# Nanobody design against methylated-DNA--[protein]-cysteine S-methyltransferase

The target is methylated-DNA--[protein]-cysteine S-methyltransferase from Candidatus Aerophobetes.

Target sequence: MHDFLKLKLSPYWIGAVSEKGKLVKISVCYSQKDLYRSLGAALKEQTGSSSFLKRLKQDLLSYWQGERVDFTNYSLKLDRYSSFQRKVWRLTQEIPYGEVRSYKWIAKRLGSKGYRAVGQVLAHNPFPLIIPCHRVIREDKSLGGFSAGIEIKRKLLRKERINLACLYE

Starting nanobody: QVQLQESGGGLVQAGGSLRLSCAASGFTFSIPSMGWYRQAPGKEREFVAAINSKGKTEYADSVKGRFTISRDNAKNTVYLQMNSLKPEDTAVYYCAALAREDGIYKQYWGQGTQVTVSS

The two are predicted to dock like this:
Amino acid sequence: MHDFLKLKLSPYWIGAVSEKGKLVKISVCYSQKDLYRSLGAALKEQTGSSSFLKRLKQDLLSYWQGERVDFTNYSLKLDRYSSFQRKVWRLTQEIPYGEVRSYKWIAKRLGSKGYRAVGQVLAHNPFPLIIPCHRVIREDKSLGGFSAGIEIKRKLLRKERINLACLYE
Amino acid sequence: QVQLQESGGGLVQAGGSLRLSCAASGFTFSIPSMGWYRQAPGKEREFVAAINSKGKTEYADSVKGRFTISRDNAKNTVYLQMNSLKPEDTAVYYCAALAREDGIYKQYWGQGTQVTVSS
């Protein structure tokens, strides 16, 4: 069965859906209404009671307080995504807390010159924070895309104490 | 080998001014961004100001209009001019440098300099 987590991490709301001990989707939104739109109305009636989602809740709270949290131990439901998407996401998970990589760096490690395709995959990341696509930026000194929006990307980088002025160069 | 050296901290009366400096040495890479963070006792380290190599700046809301960040690219040195200081500005101020090599960005920190603003 599906299990749900809803958590306020001011000024945002975070929701997660899991199935049989695997994450199905995570959303970071400005409002509960947007969370329900993204994750489904069943989120209104549910609180995560599984040990899996209780651990995720604790990790999210710790991360929001500025602690280094290792999100790589969460199982993800990846069966409906392409091999290319999975490879991009696995490489992205290798980026340490407080470090950043360029889209070009990811593309080179995949043996691909198509960093625009990498950008599209990262802009549509169904697992923000767990797959830390906020740690990937464009070489042309822009933030690039982010599935939960550019302002949330800025907030996450600031929380990890990354010097943001670099990101607009 | 890589070092960030802060200077200019000290004790100052409320309403006064201080100028912090931070020199970066031992870097063989570009430093797209330099900046300042601060940490008061019992609080987490918080952003103060940042400046990129092109002179674009960012400031925390709490210091905007009172603090000015500037940078000398030839010396790899960043400055923080702090005016109209308040007791709430009391903290250890840390220099930060974001270095880049081959699409890898890593942030380096100085050891910190104490700023104390007395009422």

All structures and binding effects here are computed, and only experiments could confirm them.

## CDR3 and its neighbours on the target's Val100–Trp105 segment

Step 1 makes Asn52→Tyr in CDR2 and Ile104→Ser in CDR3 (numbering is sequential along each chain), and predicted affinity falls sharply. In the starting design, Asn52 rests against target Cys166, and Ile104 against target Arg101 and Trp105. The variant cannot be placed reliably, so crowding by tyrosine and lost nonpolar contact from serine are only possibilities. The starting design remains the parent sequence.

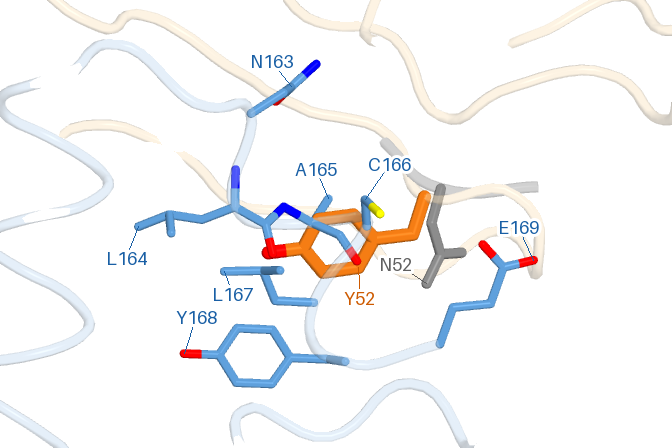
Asn52→Tyr is overlaid on the parent pose near target Cys166, with the old side chain gray, the new one orange and target residues blue. Only one of the repeated predictions is pictured each time, with dashes for its possible hydrogen bonds; the text follows the consensus of the predictions, so the two can differ.

Step 2 pairs Leu98→Trp with Tyr105→Asp in CDR3, for a large predicted loss. Leu98 only grazes the target, whereas Tyr105 forms a backbone hydrogen bond with target Val100 and lies against Val100, Arg101 and Ile137. No dependable pose emerges, but a small charged side chain plausibly suits that partly nonpolar surface poorly.

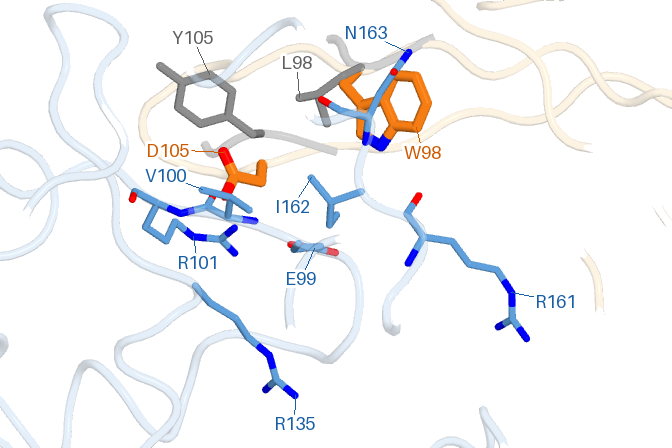
Tyr105→Asp and Leu98→Trp are overlaid on the parent pose near target Val100, Arg101 and Ile162.

Step 3, Met34→Tyr in CDR1 with Ile104→Asp, ranks far lower. Tyr34 keeps the backbone hydrogen bond to target Asn163, and Asp104 still touches target Arg101 and Trp105. However, two backbone bonds disappear: binder Gly103 to target Ser102, and binder Tyr105 to target Val100. This suggests that the pair disturbs the alignment of CDR3.

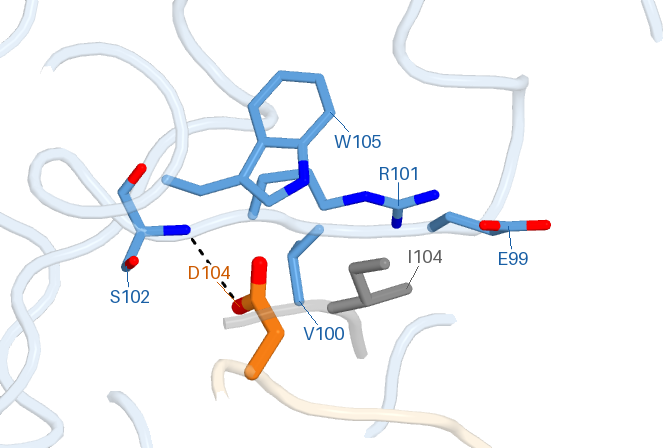
Ile104→Asp is shown beside target Arg101 and Trp105.

Step 4 combines Glu58→Phe in CDR2 with Asp102→Phe and Tyr105→Met in CDR3, and comes out behind in the prediction. Phe58 reaches target Tyr168 and Glu169 but gives up the salt bridge to Arg158. Binder position 102, marginal before, makes no stable contact. The pose shifts, and Met105 loses the backbone bond to target Val100. The added hydrophobic contact apparently cannot replace these polar links.

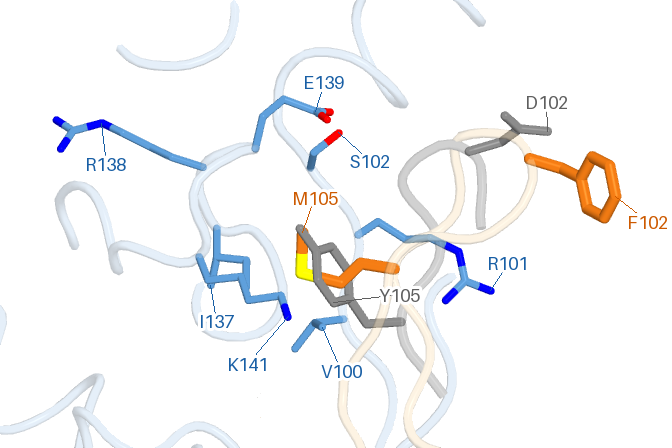
Tyr105→Met and Asp102→Phe are shown with target Val100, Ile137 and Glu139.

## Around target Arg158–Leu167 and the adjoining CDR3 site

Step 5 makes Pro32→Leu in CDR1 and Glu58→Asp, and predicted affinity rises. Where proline only brushes target Cys166, leucine finds a nonpolar partner in target Leu167. The shorter Asp58 keeps the salt bridge to target Arg158 and adds a hydrogen bond to Asn163. Either change could account for the gain, and both enter the parent sequence.

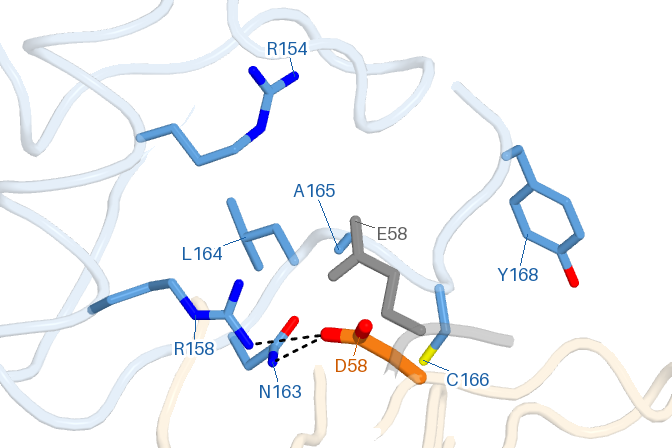
Glu58→Asp is shown with target Arg158, Asn163 and Ala165.

Step 6, Leu98→Phe with Gln107→Asn in CDR3, is predicted to weaken binding greatly. Phe98 engages target Ile162 and Cys166, while Asn107 keeps the hydrogen bond to the backbone of target Arg161 but leaves Ile162. Binder Leu32 loses target Leu167, and binder Lys56 and Asp58 lose target Ala165. In this setting, the pair may unsettle neighbouring loops.

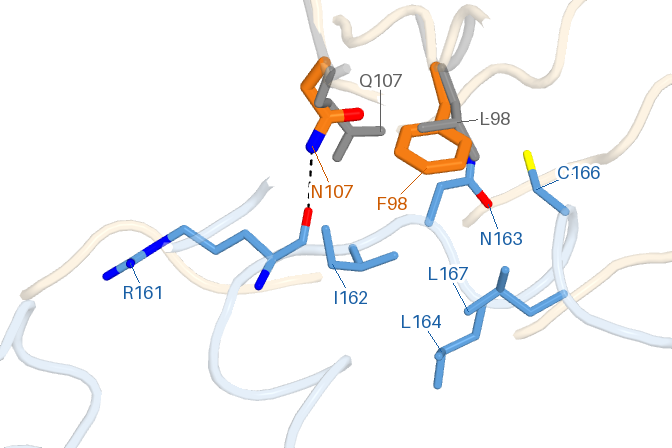
Leu98→Phe and Gln107→Asn are shown with target Arg161, Ile162 and Cys166.

Step 7 introduces Asp58→Lys and Ile104→Arg, and ranks far lower. Lysine replaces the acid paired with target Arg158, and arginine replaces a nonpolar residue beside target Arg101. Charge repulsion at either site is a reasonable inference, though there is no trustworthy pose to confirm it.

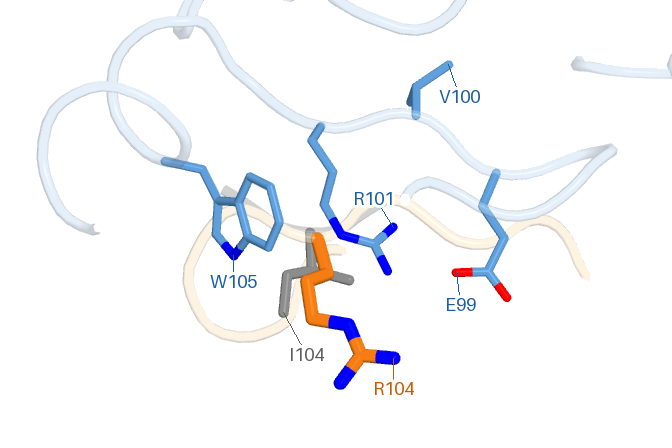
Ile104→Arg is overlaid on the parent pose near target Arg101 and Trp105.

With Gly103→Pro and Tyr105→His in step 8, predicted affinity falls steeply. The original residues bond to the backbones of target Ser102 and Val100, respectively. Proline restricts the loop and lacks an amide hydrogen, while histidine offers a smaller, more polar ring. Either could matter, but the variant's placement is too uncertain to tell.

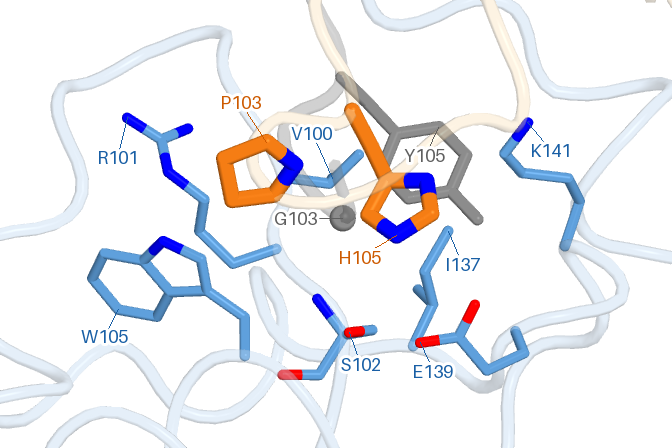
Tyr105→His and Gly103→Pro are overlaid on the parent pose near target Val100, Ser102 and Ile137.

Step 9 joins Leu32→Tyr, Asp58→Gln and Tyr105→Phe, and comes out far behind in the prediction. In a shifted pose, Phe105 keeps its backbone bond and contacts a broader surface. Tyr32, however, loses target Leu167, and neutral Gln58 loses the links to target Arg158 and Asn163. Those losses seem likelier causes than the missing hydroxyl at position 105.

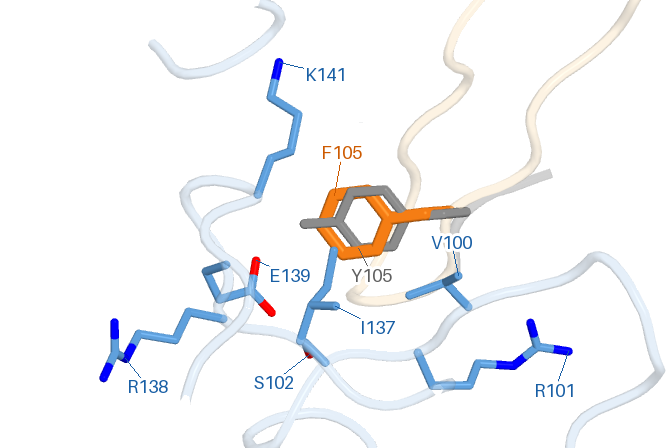
Tyr105→Phe is shown with target Val100, Arg101 and Ile137.

Step 10 makes Ser33→Tyr in CDR1, Leu98→Phe and Gly103→Asp, for a predicted gain. Ser33 hardly reaches the target, whereas Tyr33 bonds to the backbone of target Asn163 and lies against Cys166 and Leu167. Phe98 turns glancing contacts into packing with target Val100, Ile162 and Leu167. Asp103 retains the backbone bond to target Ser102, adds another hydrogen bond there and forms a salt bridge with target Lys108.

Together these seem to outweigh Asp103's closeness to acidic target Glu139 and the loss of binder Asp58's salt bridge. All three substitutions join the parent sequence. Phe98 also appears in step 6, so its value may depend on its neighbours.

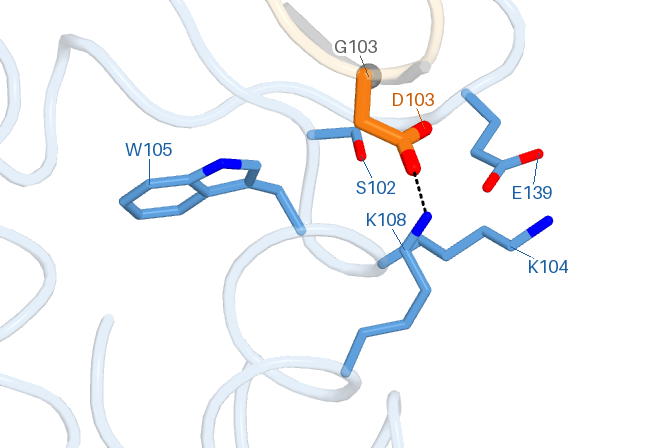
Gly103→Asp is shown with target Ser102, Lys108 and Glu139.

## CDR3 between target Ile162 and Trp105

Step 11, Phe98→Tyr with Arg100→Tyr, ranks far lower. Tyr98 keeps target Ile162 and Leu167 but loses Val100, perhaps because a hydroxyl fits poorly in this nonpolar patch. Binder Arg100 has only a light contact with target Glu139, and Tyr100 finds no lasting partner. Binder Leu32 also loses its packing, and Asp103 its backbone bond.

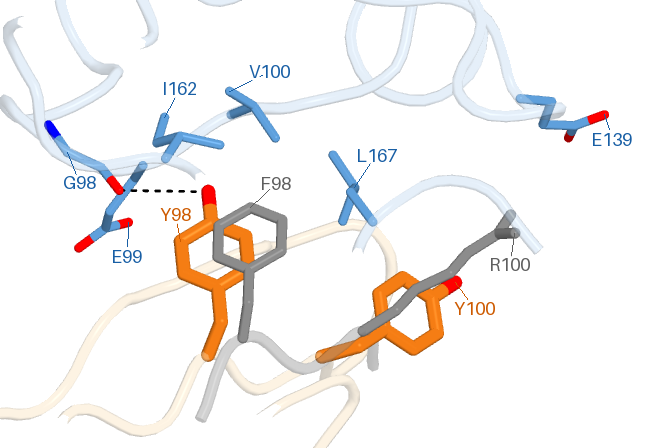
Phe98→Tyr and Arg100→Tyr are shown with target Val100, Glu139 and Ile162.

Step 12 makes Asp103→Ile and Ile104→Leu, and the predicted loss is large. Ile103 still touches target Lys104 and Trp105, but the hydrogen bonds to Ser102 and the salt bridge to Lys108 vanish. Leu104 keeps target Arg101 and adds Trp105, which makes position 103 the likelier source of the loss.

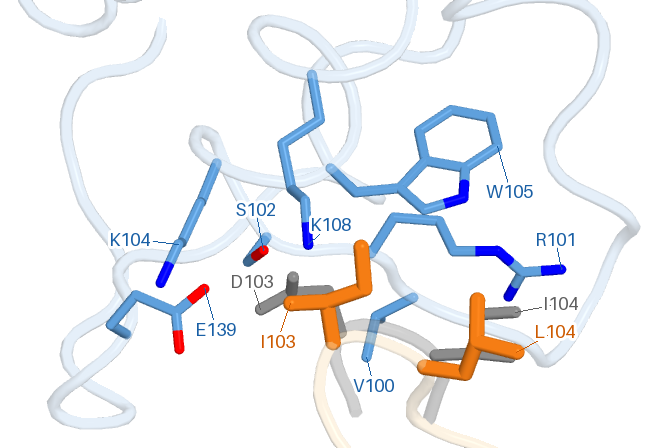
Asp103→Ile and Ile104→Leu are shown with target Arg101, Ser102, Trp105 and Lys108.

## The loops around target Arg161–Glu169

Step 13 pairs Lys56→Tyr in CDR2 with Gln107→Asn, and is predicted to strengthen binding. Tyr56 exchanges a hydrogen bond to the backbone of target Ala165 for contact across Ala165, Cys166 and Glu169, a surface a broad ring can cover. Asn107 keeps the bond to target Arg161. Binder Asp58 regains its salt bridge, although Asp103 loses its backbone bond and Phe98 leaves target Val100. The contacts point to Tyr56 without isolating it, and both substitutions pass into the parent sequence.

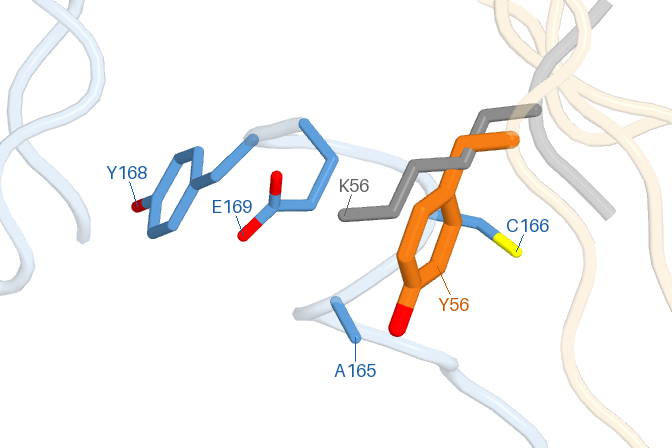
Lys56→Tyr is shown with target Ala165, Cys166 and Glu169.

Step 14 combines Tyr33→Ala, Tyr56→Lys and Asn107→Thr, and predicted affinity falls sharply. Ala33 retains only target Cys166, Lys56 has no stable partner, and Thr107 loses the hydrogen bond to target Arg161. All three loops give up contacts, so no single substitution can be blamed.

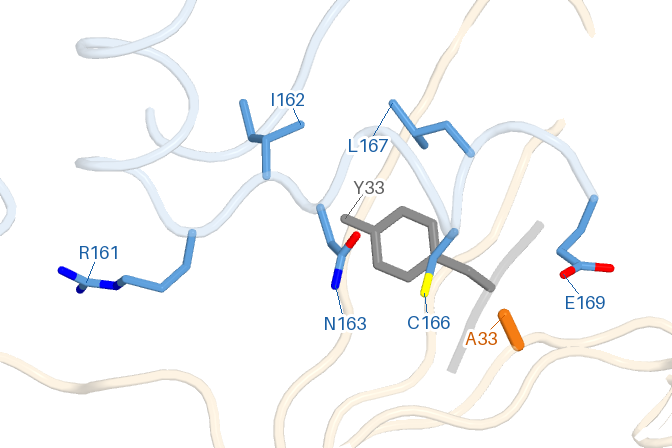
Tyr33→Ala is shown with target Asn163, Cys166 and Leu167.

Step 15 makes only Tyr33→Ala and Asn107→Thr, and also ranks far lower. Keeping Tyr56 is therefore not enough to offset this pair. No reliable pose is found, but the replacements plausibly cannot supply the hydrogen bonds to the backbones of target Asn163 and Arg161.

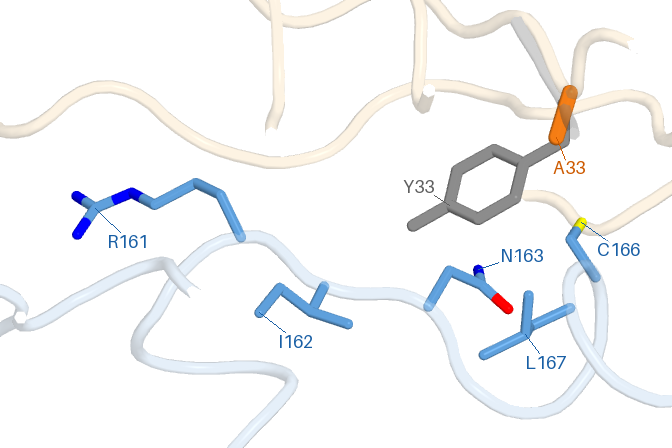
Tyr33→Ala is overlaid on the parent pose near target Asn163, Cys166 and Leu167.

Step 16, Tyr33→Ser with Tyr56→Lys, comes out far behind in the prediction. The pose shifts, and Ser33 touches target Cys166 and bonds to Glu169 but loses Asn163 and Leu167. Lys56 again holds nothing steadily. With Asn107 unchanged, the result suggests that one or both tyrosines help seat the binder.

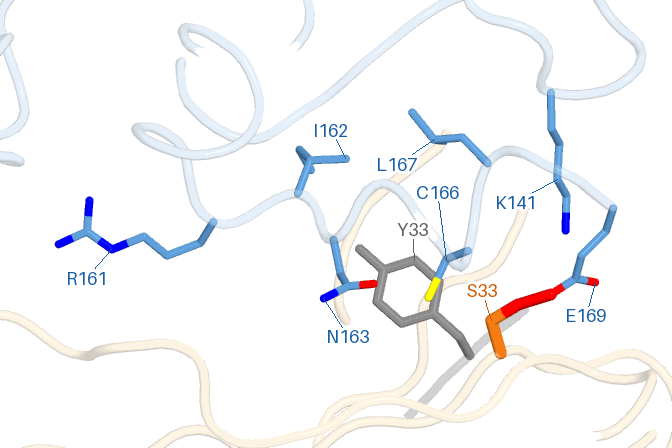
Tyr33→Ser is shown with target Asn163, Cys166 and Glu169.

## The whole interface

The best design comes from step 13 and ranks far higher than the start in the prediction. It carries Pro32→Leu, Ser33→Tyr, Lys56→Tyr, Glu58→Asp, Leu98→Phe, Gly103→Asp and Gln107→Asn, and its interface is modelled with confidence.

Final sequence: QVQLQESGGGLVQAGGSLRLSCAASGFTFSILYMGWYRQAPGKEREFVAAINSKGYTDYADSVKGRFTISRDNAKNTVYLQMNSLKPEDTAVYYCAAFAREDDIYKNYWGQGTQVTVSS

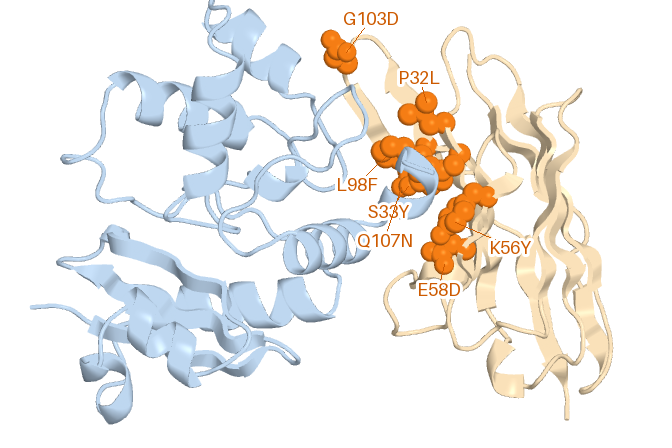
The final complex shows the target in pale blue and the binder in pale orange, with side chains that differ from the start as orange spheres.

The predictions favor nonpolar and aromatic cover over target Ile162–Glu169, supplied by binder Leu32, Tyr33, Tyr56 and Phe98. Around it they favor polar partners: an acid at binder position 58 for target Arg158, and amides at 52 and 107 for the backbones of target Cys166 and Arg161. Along target Val100–Trp105, they favor aspartate at binder position 103, isoleucine at 104 and tyrosine at 105, with the backbone bond to target Val100 intact.

The predictions disfavor variants that remove the acid at binder position 58, put either charge at 104, place proline or isoleucine at 103, or shrink Tyr33. Extra bulk alone is no guide, as variants with Tyr32, Tyr52, Trp98 or Tyr98 all rank far lower. Because every step changes several residues, each preference is an inference from combinations.